The starting design is a 71-residue minibinder, modelled against a nucleic acid-binding protein from Streptomyces. The target sequence may represent a single domain of that protein.

Target: MATPYEFPSDLLAGQEELHQVRAELSALLKRLPWSVAPMDGFSDDTGWRKVERPASPGWTEDEQAEVEKLRRREHELAVFVSTHRFWAEVAAPDRVETRTRLKHAPERTEE

Starting design: QNKRPYTKEDILEMQEMYYEIQDLIEQILINGNYSLIPIVKRLLKKFKEKFGGYFSTYYEYLKEDFEFIVQ

The predicted pose of the binder on its target:
Amino acid sequence: MATPYEFPSDLLAGQEELHQVRAELSALLKRLPWSVAPMDGFSDDTGWRKVERPASPGWTEDEQAEVEKLRRREHELAVFVSTHRFWAEVAAPDRVETRTRLKHAPERTEE
Amino acid sequence: QNKRPYTKEDILEMQEMYYEIQDLIEQILINGNYSLIPIVKRLLKKFKEKFGGYFSTYYEYLKEDFEFIVQ
């Protein structure tokens, strides 16, 4: 019987928060200006495609701090998940599938 | 060269490689795939060369994770 393992609640919560932090970081990056440093706008019509960017005010100190906070939390959660004692309880042949199940477990939190 | 402005595409490219390295580190830690250690070492060197300027914090996080494995 493949992967009969139940995830400890703290491991599942950590993986769920990891997914949330990654989603928040992605959403934040989409809202931020295209460049971290202030930049004039430009248009690059050399080569095979035209690239055009508006002027960018750069990221504020608060925006940079928020990105760093999310990155730090992501790192902490990734370490927590990967070093959790649960993995010692999973038989070696089951670890790949069980890890995949964990990574997809937040997708089932719609309920 | 060493001071060209970077874009959100550069950040996204850095994140893609960052997540790739993290995934390999997880495979070492969880699956016991210690044969991946030389690959991670090589990818960390490439990450540092390409992203170690503006993204030095991301490099330091990956380095910390890798050093945890080899300690």

The binder's N-terminal loop and the beginning of helix 1 lie along a target loop running from Leu32 to Met39. Further along helix 1, binder Asp23 and Glu26 form salt bridges with target Arg99 and Lys103, and binder Ile30 rests against target Trp87. Helix 3 faces the target helix that carries Arg71, Arg72 and His75. All structures and binding outcomes here come from computation, and none from measurement.

We begin with Y18R and Y61K, both in the binder, as all mutations are. Tyr18 packs against and hydrogen-bonds to target Arg71, while Tyr61 lies across target Arg71, Arg72 and His75 and hydrogen-bonds to Arg72. Predicted affinity stays at about the starting level. Arg18 forms a salt bridge with target Glu74, but Lys61 brings a positive charge close to Arg72. The two effects may cancel, and we keep the starting design as the running best.

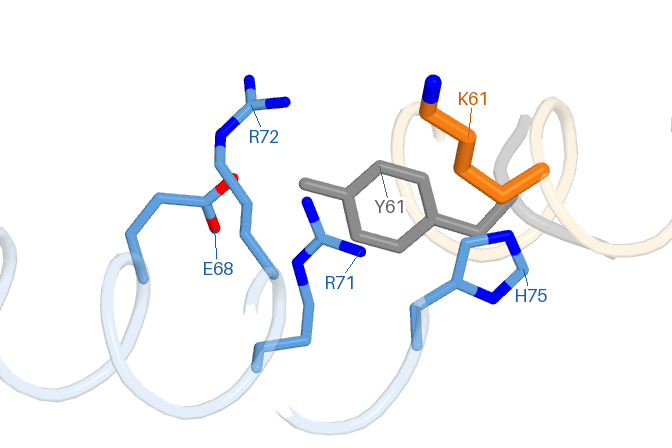
Y61K near target Arg71, Arg72 and His75, with the old side chain in gray, the new one in orange and target residues in blue. In every panel, a dashed line is a polar contact in that particular model; the text follows the consensus of the predictions, so the two can differ.

F68L changes a helix 3 residue that packs against target Thr83. Applied to the running best, it is predicted to favor binding strongly. Leu68 packs against target Val79 instead. Elsewhere, binder Lys8 and Gln15 gain contacts with target Leu29 and Arg71 respectively, while binder Tyr18 and Ile30 each lose a hydrogen bond. The smaller side chain may let the helices settle more comfortably on the target. F68L is carried forward.

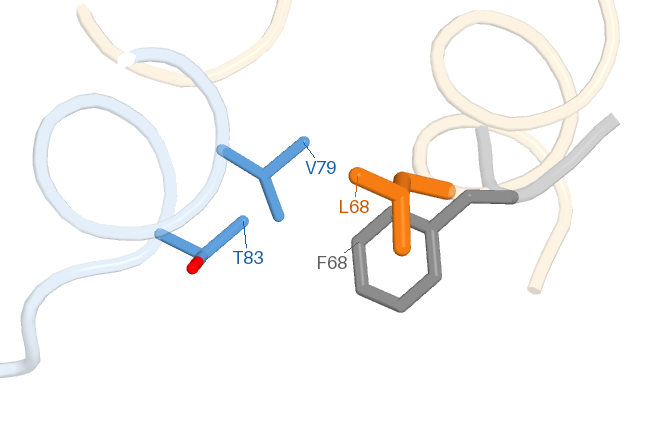
F68L beside target Val79 and Thr83.

Next come L29F and Y58F. Binder Leu29 only grazes target Ser82 and Thr83, and binder Tyr58 packs against target Arg71. Under this pair, the modelled interface becomes much weaker. No reliable pose emerges, so there are no new contacts to read. Extra bulk at 29 or the missing hydroxyl at 58 could be responsible, and both mutations are dropped.

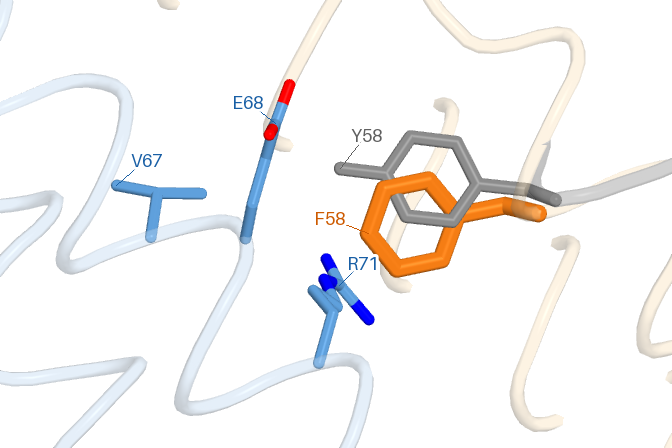
Y58F near target Val67, Glu68 and Arg71.

Consider Q22S with Y61F. Binder Gln22 hydrogen-bonds to target Arg22 and Glu74 and touches Ala78, and binder Tyr61 covers target Arg71, Arg72 and His75. Predicted affinity falls far below that of the running best. Ser22 makes no lasting contact, Phe61 keeps only Arg72 and His75, and binder Gln15 lets go of Arg71. Serine is probably too short to reach glutamine's partners, though this variant alone cannot assign the loss. Neither mutation is kept.

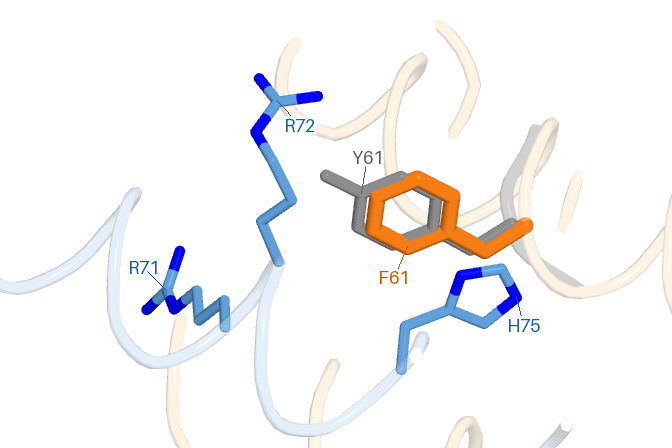
Y61F with target Arg71, Arg72 and His75.

Y61A, on its own, removes the ring that lies over those three target residues. The mutation is computed to be roughly binding-neutral. Ala61 still touches target His75 and hydrogen-bonds to it through the backbone, while contacts shift along the binder's N-terminal loop and helix 1. A ring with many contacts can evidently be dispensable. The running best retains Tyr61.

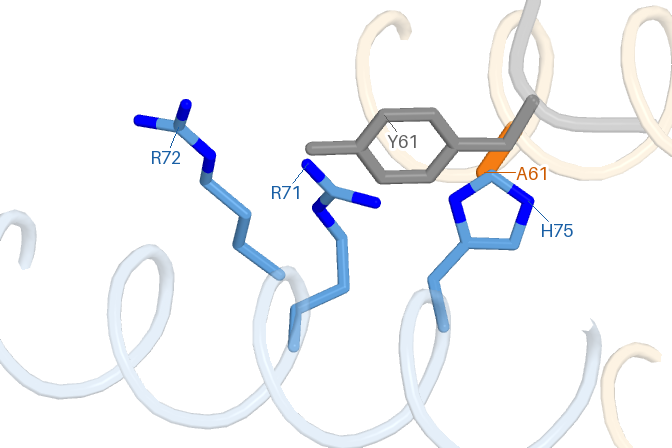
Y61A with target Arg71, Arg72 and His75.

Now take M14E and T57Q. Met14, in helix 1, merely brushes target Arg71, and Thr57, in helix 3, has no stable partner. With these mutations, the interface is predicted to become stronger. Glu14 forms a salt bridge with Arg71, and Gln57 packs against target Glu68 and Arg71 while hydrogen-bonding to the Glu68 backbone. Binder Tyr58 gains a hydrogen bond to target Glu74, although binder Gln15 loses Arg71. Complementary charge and longer reach are both plausible contributors, and the pair enters the running best together.

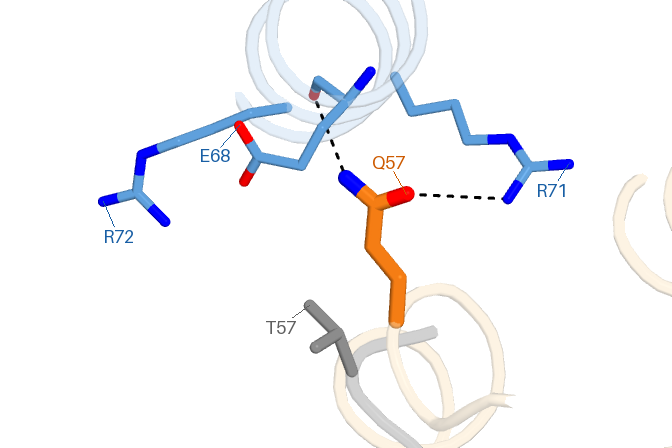
T57Q near target Glu68, Arg71 and Arg72.

P5L and K8L alter the binder's N-terminal region. Pro5 packs against target Met39. Lys8 hydrogen-bonds to the backbone of target Leu29, Lys30 and Leu32, and it meets Trp34 through both packing and a main-chain hydrogen bond. Expected affinity is about the same as for the running best. Leu5 still touches Met39, and Leu8 packs against Leu29 and Trp34 with the main-chain bond intact. Hydrophobic packing may compensate for the lysine's lost hydrogen bonds. The pair is not adopted.

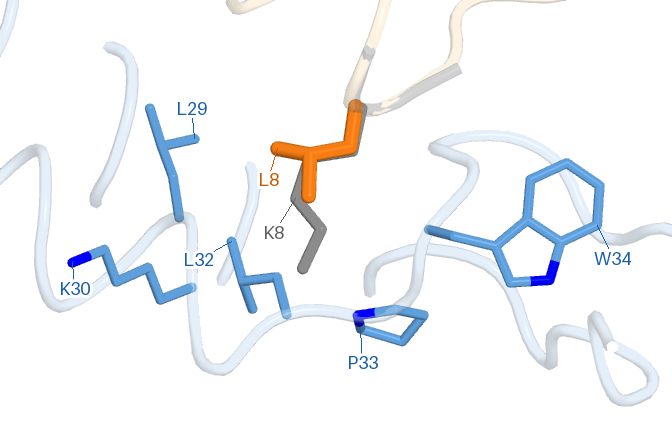
K8L among target Leu29, Lys30, Leu32, Pro33 and Trp34.

The following variant combines E9L and L68T. Binder Glu9 forms a salt bridge with target Arg53, and binder Leu68 by now only skims target Val79 and Thr83. Together, the mutations are predicted to disfavor binding. Neither new residue holds a contact with the target, though a little packing appears elsewhere. The lost salt bridge is one candidate explanation, and another is that threonine, being polar and β-branched, suits helix 3 less well than leucine. Both are discarded.

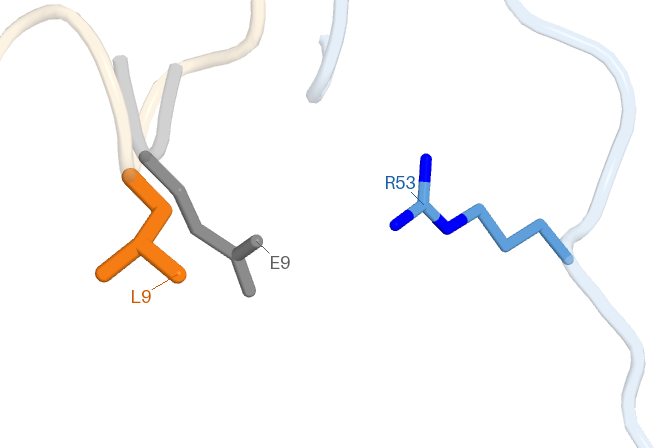
E9L opposite target Arg53.

With I11M and E64N, we change binder Ile11, which packs against target Leu29 and Trp59, and binder Glu64, which is at the fringe of target His75. The modelled interface becomes neither clearly stronger nor clearly weaker. Met11 keeps Trp59 and exchanges Leu29 for Arg71, while Asn64 has no regular partner. Hydrogen bonds to target Glu74 pass from binder Tyr19 and Tyr58 to Tyr18 and Gln22. This looks like an even trade, and the running best stands.

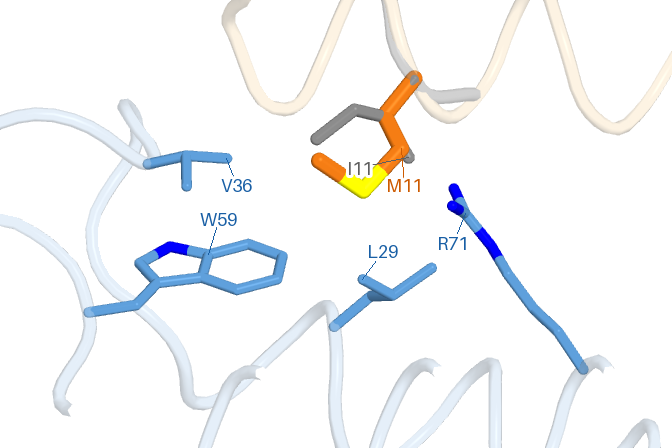
I11M among target Leu29, Val36, Trp59 and Arg71.

Y61D and E64L act on the same stretch of helix 3, where Tyr61 spans target Arg71, Arg72 and His75 and Glu64 hardly reaches His75. Predicted affinity drops sharply. Asp61 contacts only His75, with no salt bridge to either arginine, and Leu64 finds no partner. Binder Gln57 loses its hydrogen bond to target Glu68 and its packing on Arg71, and binder Tyr19 loses its bond to target Glu74. Since alanine is tolerated at 61, losing the ring is an unlikely explanation by itself. Aspartate's poor helix propensity or the leucine at 64 may disturb helix 3, and we keep neither.

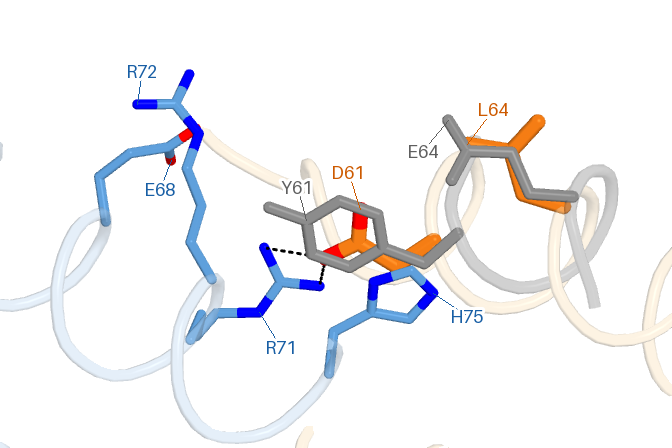
Y61D and E64L near target Glu68, Arg71, Arg72 and His75.

E9D shortens, by one methylene group, the binder side chain that pairs with target Arg53. The calculation finds this essentially neutral for binding. Asp9 no longer holds the salt bridge, and binder Tyr58 loses its bond to target Glu74. The Arg53 bridge therefore seems optional, which turns suspicion in the E9L and L68T variant toward Thr68 or the uncharged leucine at 9. Glu9 remains.

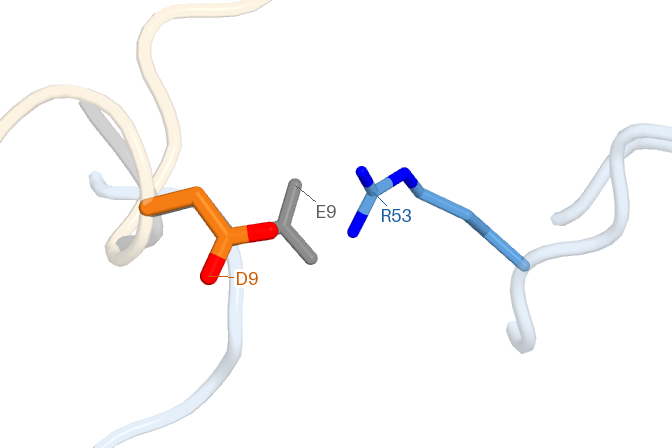
E9D opposite target Arg53.

Y61F now appears alone, removing just the hydroxyl from the ring that lies on target Arg71, Arg72 and His75. The predicted strength of the interface is about unchanged. Phe61 packs against all three and adds a backbone hydrogen bond to His75, while binder Tyr58 switches its hydrogen bond from target Glu74 to Arg71. This points to Q22S as the likelier cause of the earlier loss, although the running best has changed since then. Tyr61 stays.

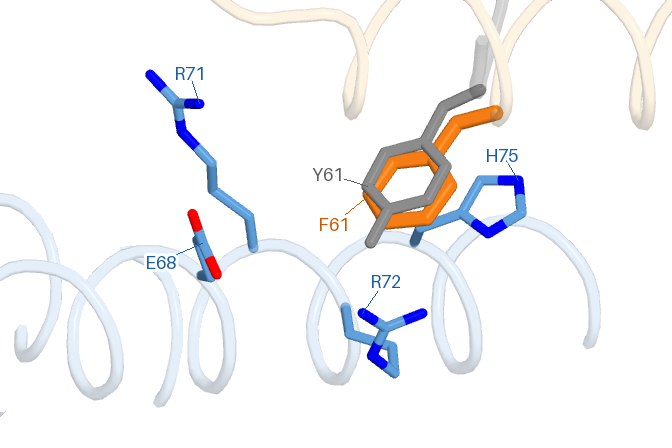
Y61F near target Glu68, Arg71, Arg72 and His75.

L12I and Y18W both fall in helix 1. Leu12 makes glancing contact with target Leu29, as Tyr18 now does with target Glu74 and His75. Computed affinity is lower than for the running best. Ile12 has no steady partner, and Trp18 packs against His75. Binder Lys8 and Gln22 gain some packing, but binder Gln57 and Tyr58 lose their hydrogen bonds to target Glu68 and Glu74. The bulky indole may nudge helix 3 out of place, though the isoleucine could also contribute. The pair is set aside.

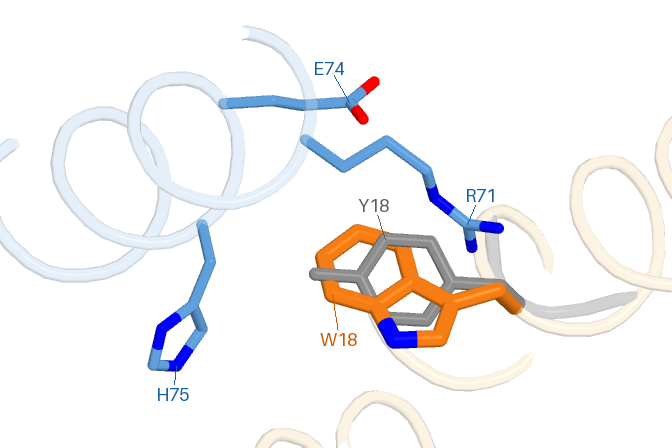
Y18W beside target Arg71, Glu74 and His75.

E14R and E26Q replace two acidic binder residues. Glu14 pairs with target Arg71, while Glu26 pairs with target Arg99 and Lys103 and touches Ser82. This combination is expected to disfavor binding heavily. Arg14 puts like charge next to Arg71, and binder Gln57 loses its hold on target Glu68 and Arg71. Gln26 keeps Ser82 and hydrogen-bonds to Arg99 and the backbone of target Ala78, but it cannot form salt bridges. Poorer charge complementarity is the likely cause, in unknown shares between the two sites. Both glutamates are retained.

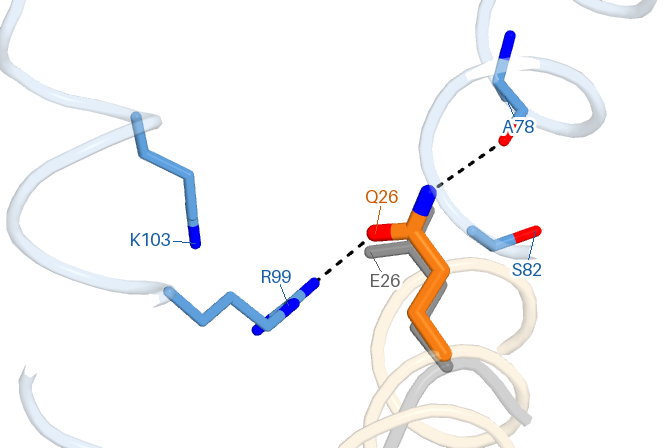
E26Q among target Ala78, Ser82, Arg99 and Lys103.

Turn to I30N and F55Y. Binder Ile30 nestles against target Ser82, Trp87 and Arg99, and Phe55, in a binder loop, only just reaches target Arg71. Under these mutations, the interface is modelled as far weaker. Asn30 keeps Trp87 and makes a backbone hydrogen bond to target Arg95 but loses its other packing, and Tyr55 has no persistent contact. A polar amide probably fills this site less well than isoleucine, though an effect of Tyr55 cannot be excluded. Neither goes forward.

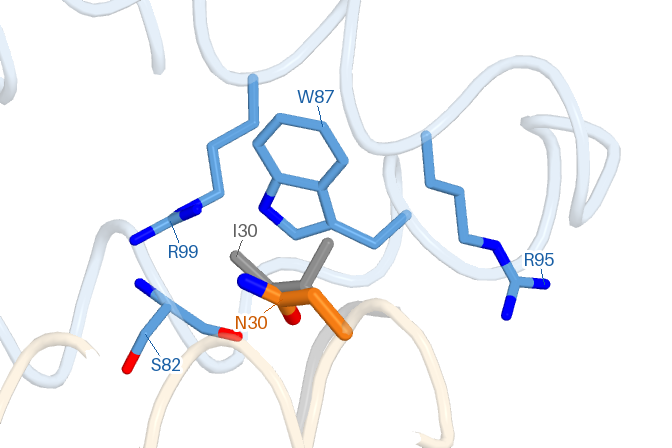
I30N among target Ser82, Trp87, Arg95 and Arg99.

N31P and F55N both lie in binder loops. Asn31 packs against target Val96, and Phe55 again sits at the edge of target Arg71. Predicted affinity improves over the running best. Pro31 keeps the Val96 contact, Asn55 has no stable partner, and binder Ile30 adds packing against target Arg95. Such modest contact changes explain little. Proline may stiffen the turn after helix 1, or asparagine may suit its loop better, and both mutations are carried forward.

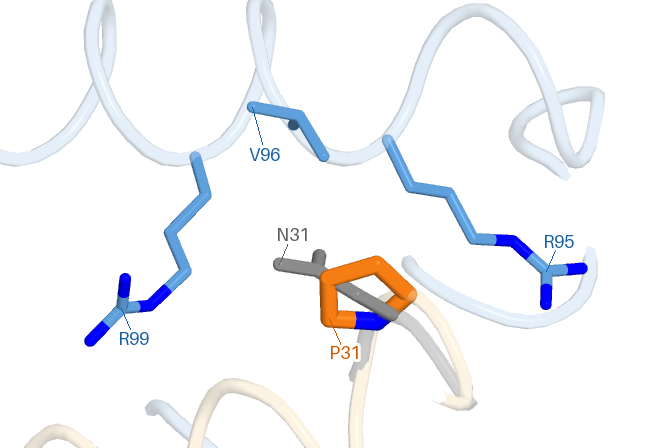
N31P near target Arg95, Val96 and Arg99.

Y58K and Y61N replace two tyrosines in helix 3. Tyr58 packs against target Arg71 and hydrogen-bonds to Glu74, while Tyr61 rests on target Arg72 and His75. Applied to the running best, the pair is predicted to disfavor binding severely. The model yields no trustworthy pose, so any explanation is tentative. Lysine may be repelled by Arg71, and asparagine may weaken the helix. Both variants that change Tyr58 lose the pose, but each carries a second mutation. This pair is also left out.

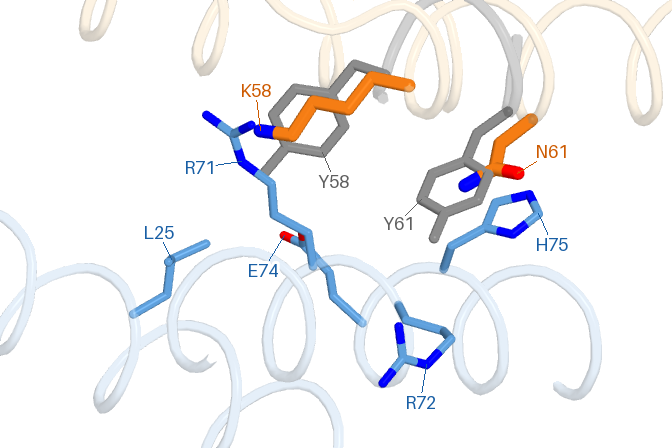
Y61N and Y58K, with the variant overlaid on the earlier design's pose, near target Leu25, Arg71, Arg72, Glu74 and His75.

The best design overall carries M14E, N31P, F55N, T57Q and F68L. Its interface is modelled with confidence, and it is predicted to bind far better than the starting design.

Final design: QNKRPYTKEDILEEQEMYYEIQDLIEQILIPGNYSLIPIVKRLLKKFKEKFGGYNSQYYEYLKEDFELIVQ

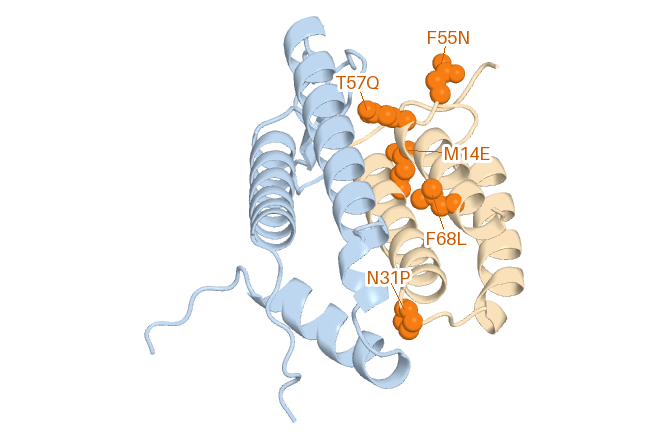
The whole final complex, with the target in pale blue, the binder in pale orange and the side chains that differ from the start as orange spheres.

For this target, the predictions favor acidic side chains opposite its basic patches: binder Glu14 at target Arg71, and binder Glu26, alongside the untested Asp23, at target Arg99 and Lys103. They favor long, neutral hydrogen-bonding side chains at binder 22 and 57, reaching target Arg22 and the Glu68 backbone. Hydrophobic packing suits binder 30 against target Trp87, and tyrosine is the safest choice at binder 58. Proline at 31 and asparagine at 55 are favored as a pair. Leucine is preferred to phenylalanine at 68, the only gain traced to a single mutation, even though it ends up making little direct contact.

The models leave more freedom along the target's Trp34 loop, where binder 8 can be lysine or leucine with the main-chain hydrogen bond preserved. Binder 11 accepts isoleucine or methionine against target Trp59, the salt bridge from binder 9 appears optional, and binder 61 tolerates alanine or phenylalanine. The predictions argue against positive charge at binder 14 or 58, loss of the charge at 26, a short side chain at 22, tryptophan at 18, and small polar residues at 30, 61 or 68. Each of these cautions comes from a paired mutation, so it is less certain than a result from a single change.